# Side-chain replacements in a minibinder against a Planctomycetota iron-molybdenum cofactor biosynthesis domain

The binder covered a surface formed by several strands, the end of a helix and the adjoining loops, where acidic and basic side chains lay alongside nonpolar leucine, alanine and methionine residues. This surface belonged to a dinitrogenase iron-molybdenum cofactor biosynthesis domain-containing protein from Planctomycetota, of which the sequence below may be a single domain. All structures and binding outcomes described here were computed rather than measured.

Target sequence: MRIAIPLSGGVFSAHFGRSDAVLLCEADPATRGVDRRRRLERPKMGCDALPAWLGELAVDVVVCGGMGAGAREGLARRNIRVSAGHVGDDLEAVIASFLDHPEGLPQTPCRHEDHEHHHCRH

Starting minibinder (70 residues): SASNFKMTARLRAKEIRDARRFARRYRDQPELVALAREMLRIARTAETPEEVGRFLDVRDEFFDILLAQP

Predicted starting complex, target first:
Amino acid sequence: MRIAIPLSGGVFSAHFGRSDAVLLCEADPATRGVDRRRRLERPKMGCDALPAWLGELAVDVVVCGGMGAGAREGLARRNIRVSAGHVGDDLEAVIASFLDHPEGLPQTPCRHEDHEHHHCRH
Amino acid sequence: SASNFKMTARLRAKEIRDARRFARRYRDQPELVALAREMLRIARTAETPEEVGRFLDVRDEFFDILLAQP
């Protein structure tokens, strides 16, 4: 499948809307194969045009840390799935996280300020 | 070149839809239309690593041309 990984300054951008580029590649979670990597700078456009641009690139899945509701809706209208909740500054770690969890990781409302009885580390 | 990427039924359907969309969207550009139609032809039946690799090579050429445009 064709995945898009948002970049900012050459590294993984955890927030989709802040990206200045994408890494496109073919990824297969079943074989863990990753090939045909292509880095593209985002055209100068508002963040609202980013889902349309990815649709023109035949993207199947966006791999991100977080994403706003408007962007999620724009991608859904174009049959682009979102794999969210991935973390890491290392692009290879983010790719590996996607191969392990192609549906994404659970996002909880817990905060790292853990004055509560439970530790939440997301 | 050959690819270990599997063309599942869901992915095949998606690649067919995209190739049809590209042929329609870029119909004023004969080279892009020709590549989009070649993608469609291969996507319908590609099974082997060599056939899937050929599909991906055609798709890469399509995007090389598209993205080189001003």

In the starting model, binder helix 1 ran along target Gly55, Glu56, Ala58 and Asp60. Binder helix 3 formed salt bridges with target Glu26, Arg36 and Arg38 and rested against target Leu40 and Leu57. Phe5, in the binder's N-terminal loop, lay against target Met1 and Asp28. A script chose the replacements, and each trial was made on the running best and compared with it.

## Trial 1: K14R/R25E

K14R/R25E in the binder was expected to lower affinity for the target sharply. Binder Lys14 had formed a salt bridge with target Asp60 and a hydrogen bond to the backbone of target Ala58, while binder Arg25, further along helix 1, had paired with target Glu56. The variant could not be placed reliably on the target. A glutamate facing Glu56 would turn attraction into repulsion, but this trial did not separate the two replacements. Neither was kept.

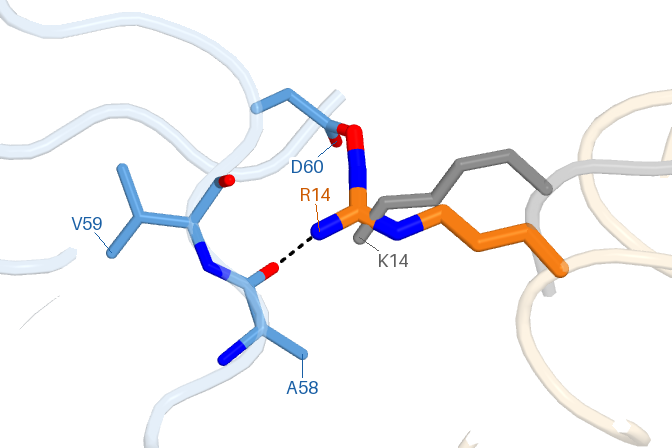
Binder K14R beside target Ala58, Val59 and Asp60, with the old side chain in gray, the new one in orange and target residues in blue. These views use one predicted model apiece and draw its polar contacts as dashes; a bond that most other predictions lack is treated as absent in the text.

## Trial 2: D18K/F63G

Predicted binding after D18K/F63G deteriorated greatly. Binder Asp18 in helix 1 had only grazed target Ala58, whereas binder Phe63 in helix 3 had rested on target Leu57. No dependable complex emerged for the variant. Glycine removes the aromatic ring and tends to destabilize helices, which could explain the loss, although the charge reversal at position 18 may also have contributed. The pair was discarded.

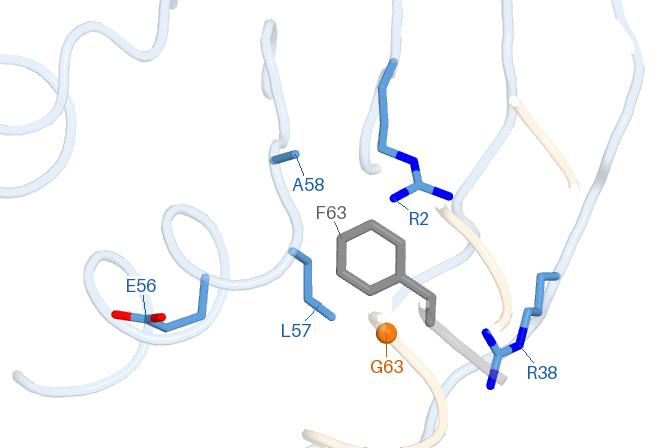
Binder F63G with target Arg2, Arg38, Glu56, Leu57 and Ala58.

## Trial 3: R59W

In this binder, R59W greatly reduced modelled binding. Binder Arg59 in helix 3 had occupied a site of mixed charge, forming a salt bridge with target Glu26 while lying near the positive target Arg2. With tryptophan, the binder's position became uncertain. The bulky, neutral ring could not preserve the ion pair, a plausible cause of the decline, and the replacement was not retained.

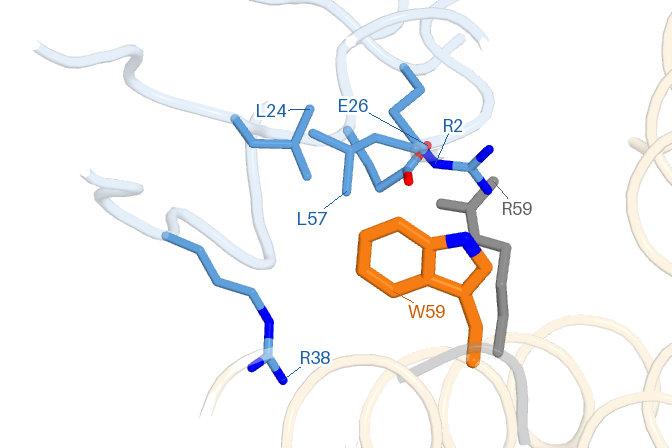
Binder R59W with target Arg2, Leu24, Glu26, Arg38 and Leu57.

## Trial 4: K14R

The prediction for K14R alone pointed to a large loss in affinity. Binder Lys14 had engaged both the side chain of target Asp60 and the backbone of target Ala58, and the arginine variant had no well-defined bound arrangement. Because charge was conserved, the broader guanidinium group may have fitted this target loop less well than the compact amine. K14R could thus have accounted for the first trial by itself, leaving the effect of R25E unresolved. Lys14 was kept.

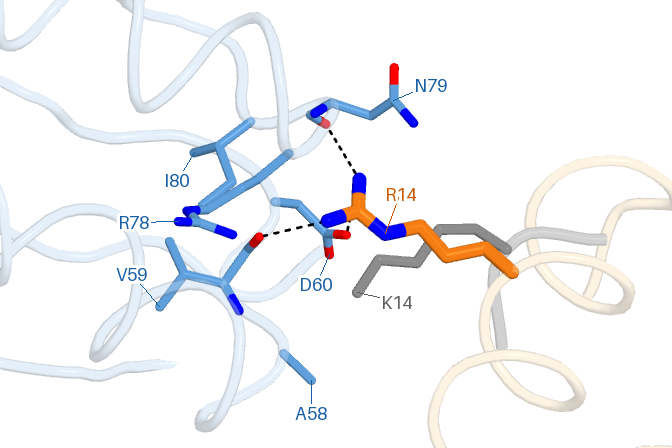
Binder K14R with target Ala58, Val59, Asp60, Arg78, Asn79 and Ile80.

## Trial 5: R59N

R59N was expected to lower affinity substantially. Asparagine is polar but short and neutral, so it could not reproduce the salt bridge from binder Arg59 to target Glu26, and the variant was not docked with confidence. Since a small residue had now fared poorly as well as a large one, lost charge seemed a better explanation than crowding alone. The running best was unchanged.

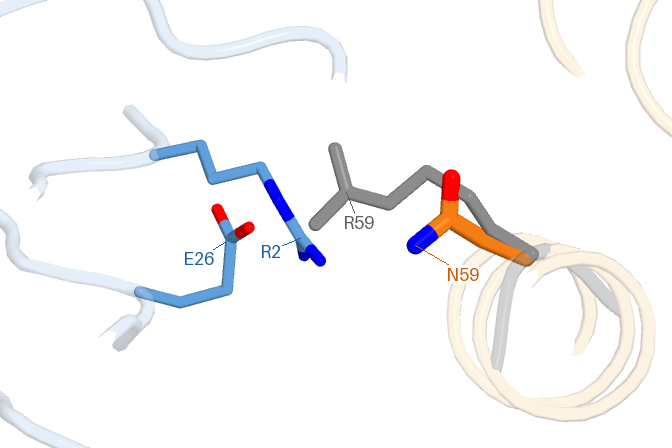
Binder R59N, superimposed on the earlier design's pose, with target Arg2 and Glu26.

## Trial 6: L67W

Computed binding after L67W deteriorated markedly. Binder Leu67, near the end of helix 3, had made a nonpolar contact with target Leu40. The tryptophan variant gave no trustworthy placement. Hydrophobicity alone appeared insufficient here, perhaps because a rigid indole could not fit where the branched leucine had. Leucine was retained.

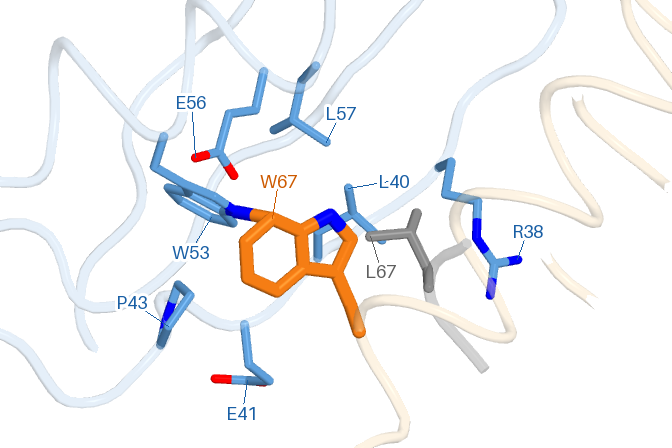
Binder L67W among target residues including Arg38, Leu40, Trp53 and Leu57.

## Trial 7: R59V

R59V reduced predicted binding, though less severely than the earlier replacements at this position. Valine also lacked the charge that had paired binder Arg59 with target Glu26, consistent with a need for a cation there. The bound geometry was again uncertain, so contacts could not explain the milder penalty. The starting design remained the running best.

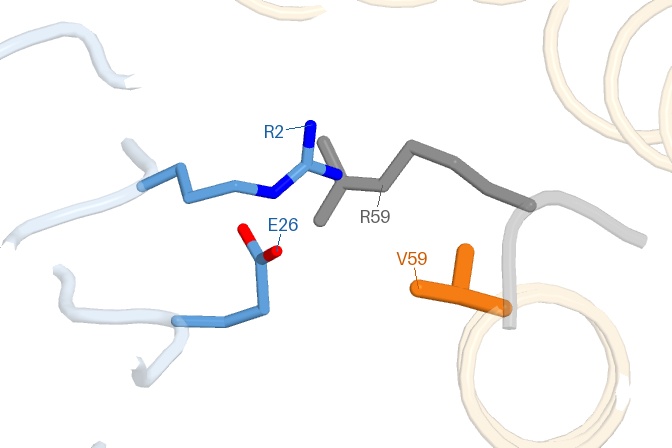
Binder R59V with target Arg2 and Glu26.

## Trial 8: R10G

For R10G, the prediction suggested no real difference in affinity. Neither binder Arg10 in helix 1 nor the glycine replacing it made a persistent contact with the target, which probably explained why so drastic a change was tolerated. It was not carried forward.

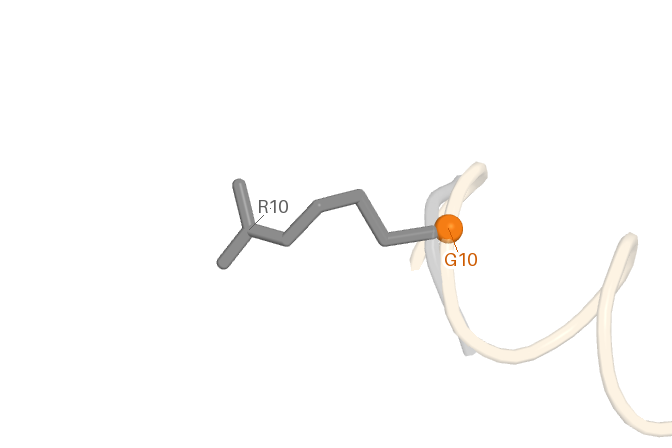
Binder R10G, with no target residue near enough to be drawn.

## Trial 9: K6Y

K6Y in the binder was expected to raise affinity considerably. Binder Lys6, in the N-terminal loop, had scarcely reached target Asp28. Tyr6 formed a backbone hydrogen bond with that residue and lay against target Thr31.

Other contacts appeared nearby: binder Asn4 made a backbone hydrogen bond with target Thr31, binder Phe5 met target Val34, and binder Leu11 met target Met1. The hydrogen bond from binder Lys14 to target Ala58 was lost. The aromatic ring may have helped seat the whole loop along the target, allowing its backbone to participate. This variant became the running best.

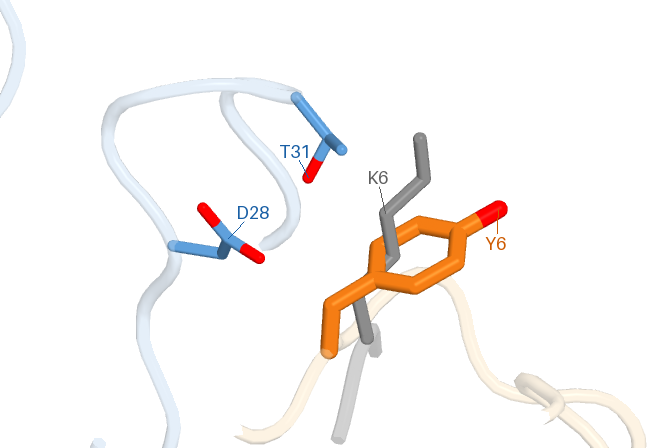
Binder K6Y with target Asp28 and Thr31.

## Trial 10: L67Q

Modelled binding after L67Q deteriorated steeply. In the running best, binder Leu67 had nestled against target Arg38 and Leu40, whereas the glutamine variant had no reliable position. A polar amide is probably a poor partner for a leucine and the aliphatic portion of an arginine. The replacement was dropped.

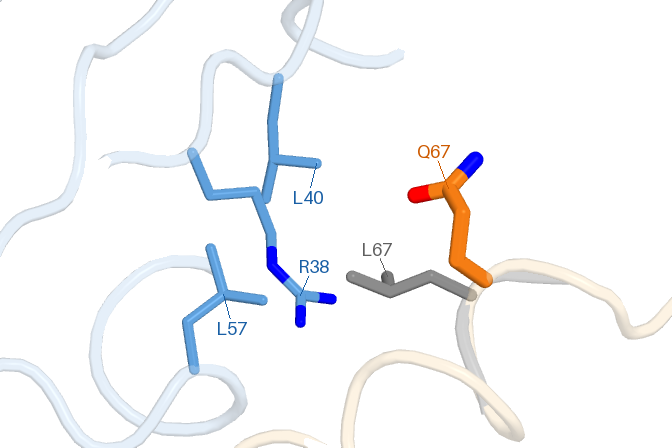
Binder L67Q, overlaid on the earlier design's pose, with target Arg38, Leu40 and Leu57.

## Trial 11: F5M

In this binder, F5M strongly reduced predicted binding. Phe5 in the binder loop had lain across target Glu26, Ala27, Asp28, Gly33, Val34 and Asp35. No convincing complex was obtained with methionine, which is nonpolar but flexible and presumably could not cover this patch as a flat ring did. Phe5 stayed.

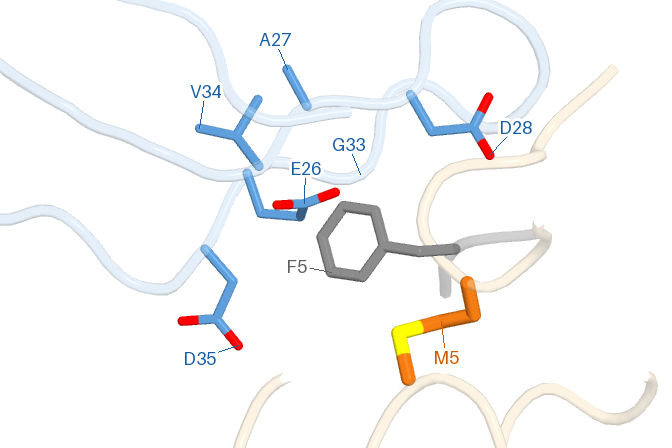
Binder F5M, superimposed on the earlier design's pose, with target Glu26, Ala27, Asp28, Gly33, Val34 and Asp35.

## Trial 12: L67M

The computed result for L67M indicated a large loss in affinity. Methionine preserved the nonpolar character with which binder Leu67 had met target Arg38 and Leu40, yet the variant could not be positioned with any certainty. Together with the tryptophan and glutamine results, this suggested that leucine's compact, branched shape mattered. The K6Y design remained the running best.

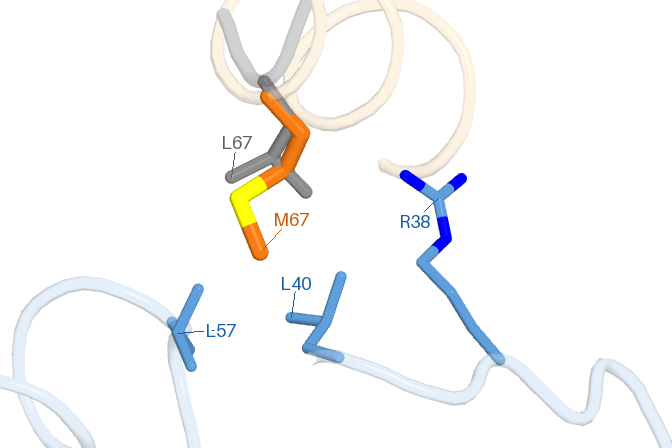
Binder L67M, overlaid on the earlier design's pose, with target Arg38, Leu40 and Leu57.

## Trial 13: R59K

R59K was expected to raise affinity greatly. Binder Arg59 had pressed against target Arg2 while pairing with target Glu26. Lys59 remained near Arg2 but showed neither the packing nor the salt bridge in this model. Elsewhere, binder Lys14 gained contact with target Asn79, and binder Asp60 settled against target Arg36.

The local contacts did not readily explain so large a gain. Lysine was the only replacement tried here that kept the positive charge, and its slimmer tip may have been easier to accommodate beside target Arg2 while still attracting Glu26. R59K was carried forward with K6Y.

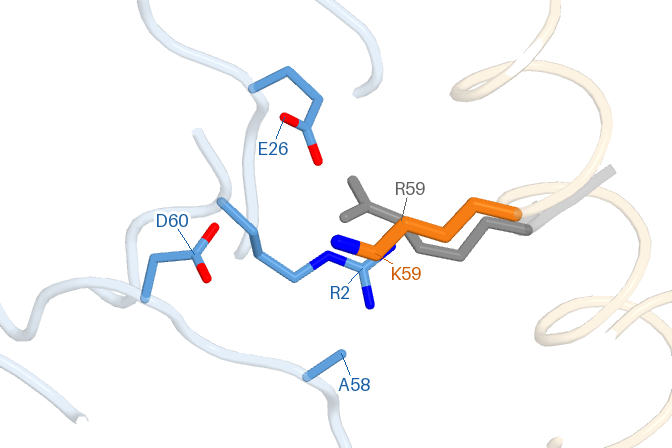
Binder R59K with target Arg2, Glu26, Ala58 and Asp60.

## Trial 14: L11F

Predicted binding after L11F deteriorated. Both leucine and phenylalanine at this helix 1 position touched target Met1, and the differences arose elsewhere. Binder Lys14 shifted its hydrogen bond from the backbone of target Val59 to that of Ala58 and lost contact with target Asn79. Binder Phe63 parted from target Ala58, while binder Asp60 gained a salt bridge with target Arg38. The larger ring may have nudged the binder into a less favorable fit, and it was not kept.

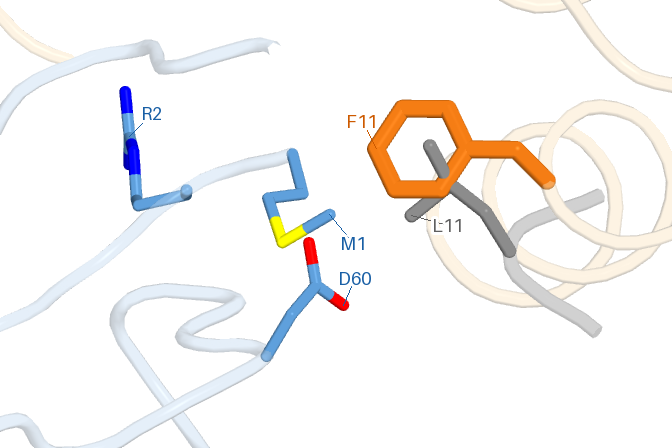
Binder L11F with target Met1, Arg2 and Asp60.

## Trial 15: E15N/R25K

In this binder, E15N/R25K boosted modelled binding. Binder Glu15 in helix 1 had placed a negative charge near target Asp60, whereas the neutral Asn15 only brushed that residue. Binder Lys25 maintained the salt bridge that Arg25 had made with target Glu56. Relief of repulsion was a plausible explanation, but neither replacement was tested alone, so the gain could not be assigned to one. Both entered the running best.

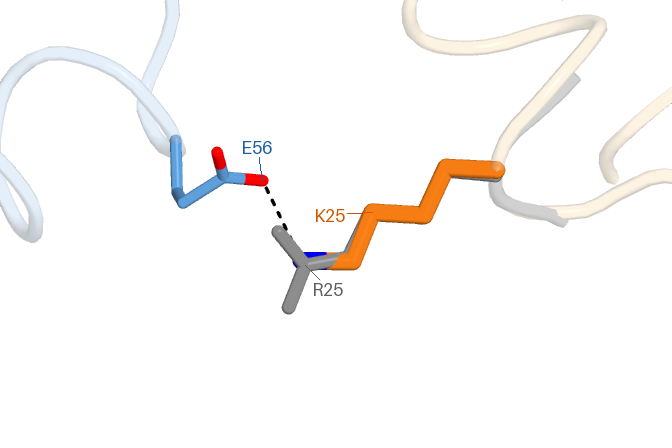
Binder R25K with target Glu56.

## Trial 16: L67Q

On the updated running best, the prediction for L67Q was again a large loss in affinity. Binder Leu67 had still rested against target Arg38 and Leu40, and glutamine once more left the complex poorly defined. The gains elsewhere apparently could not compensate for a polar residue at this contact, and Leu67 was retained.

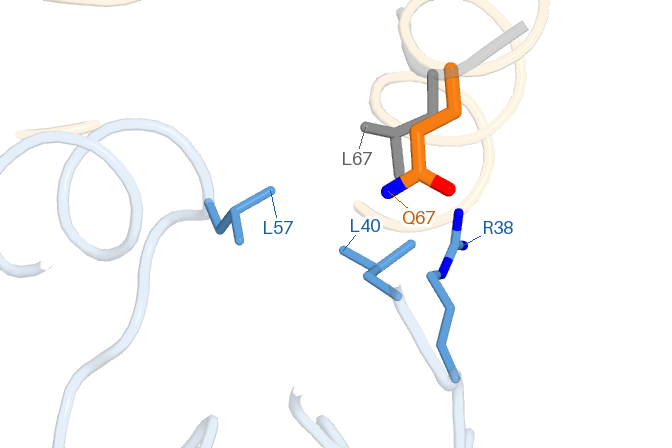
Binder L67Q, superimposed on the earlier design's pose, with target Arg38, Leu40 and Leu57.

## Final design: K6Y/E15N/R25K/R59K

The best design overall carried K6Y/E15N/R25K/R59K. It was predicted to bind far better than the starting design, and its interface was modelled with confidence.

Final sequence: SASNFYMTARLRAKNIRDARRFARKYRDQPELVALAREMLRIARTAETPEEVGRFLDVKDEFFDILLAQP

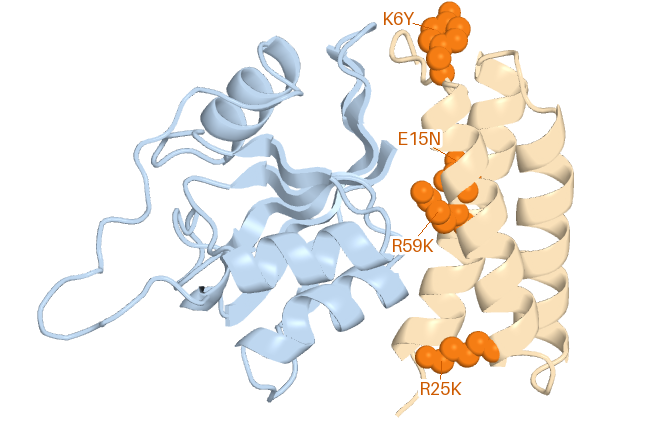
The whole final complex, with the target in pale blue, the binder in pale orange and the side chains that differ from the start as orange spheres.

## What the predictions favored at this surface

In the binder's N-terminal loop, the predictions favored two aromatic residues: Phe5 spread over the target strands around Ala27 and Val34, and Tyr6 against target Thr31, supported by backbone hydrogen bonds.

In helix 1, they favored lysine at position 14, which in the final model engaged target Asp60, Asn79 and the Val59 backbone, and leucine at position 11 against target Met1. Neutral Asn15 and positive Lys25 were favored as a pair, with binder Arg21 and Lys25 both bridging to target Glu56.

In helix 3, lysine was preferred at position 59, and in the final model it did pair with target Glu26 while touching target Arg2. Binder Phe63 and Leu67 covered target Leu57 and Leu40, respectively, although Phe63 was replaced only alongside another residue. Binder Asp57, Asp60 and Asp64 complemented target Arg36 and Arg38 but were never varied.

The predictions argued against uncharged residues at binder position 59, loss of the ring at position 5 and added bulk at position 11. They also disfavored the seemingly conservative K14R and L67M, suggesting that this surface called for particular side-chain shapes as well as matching charge and polarity.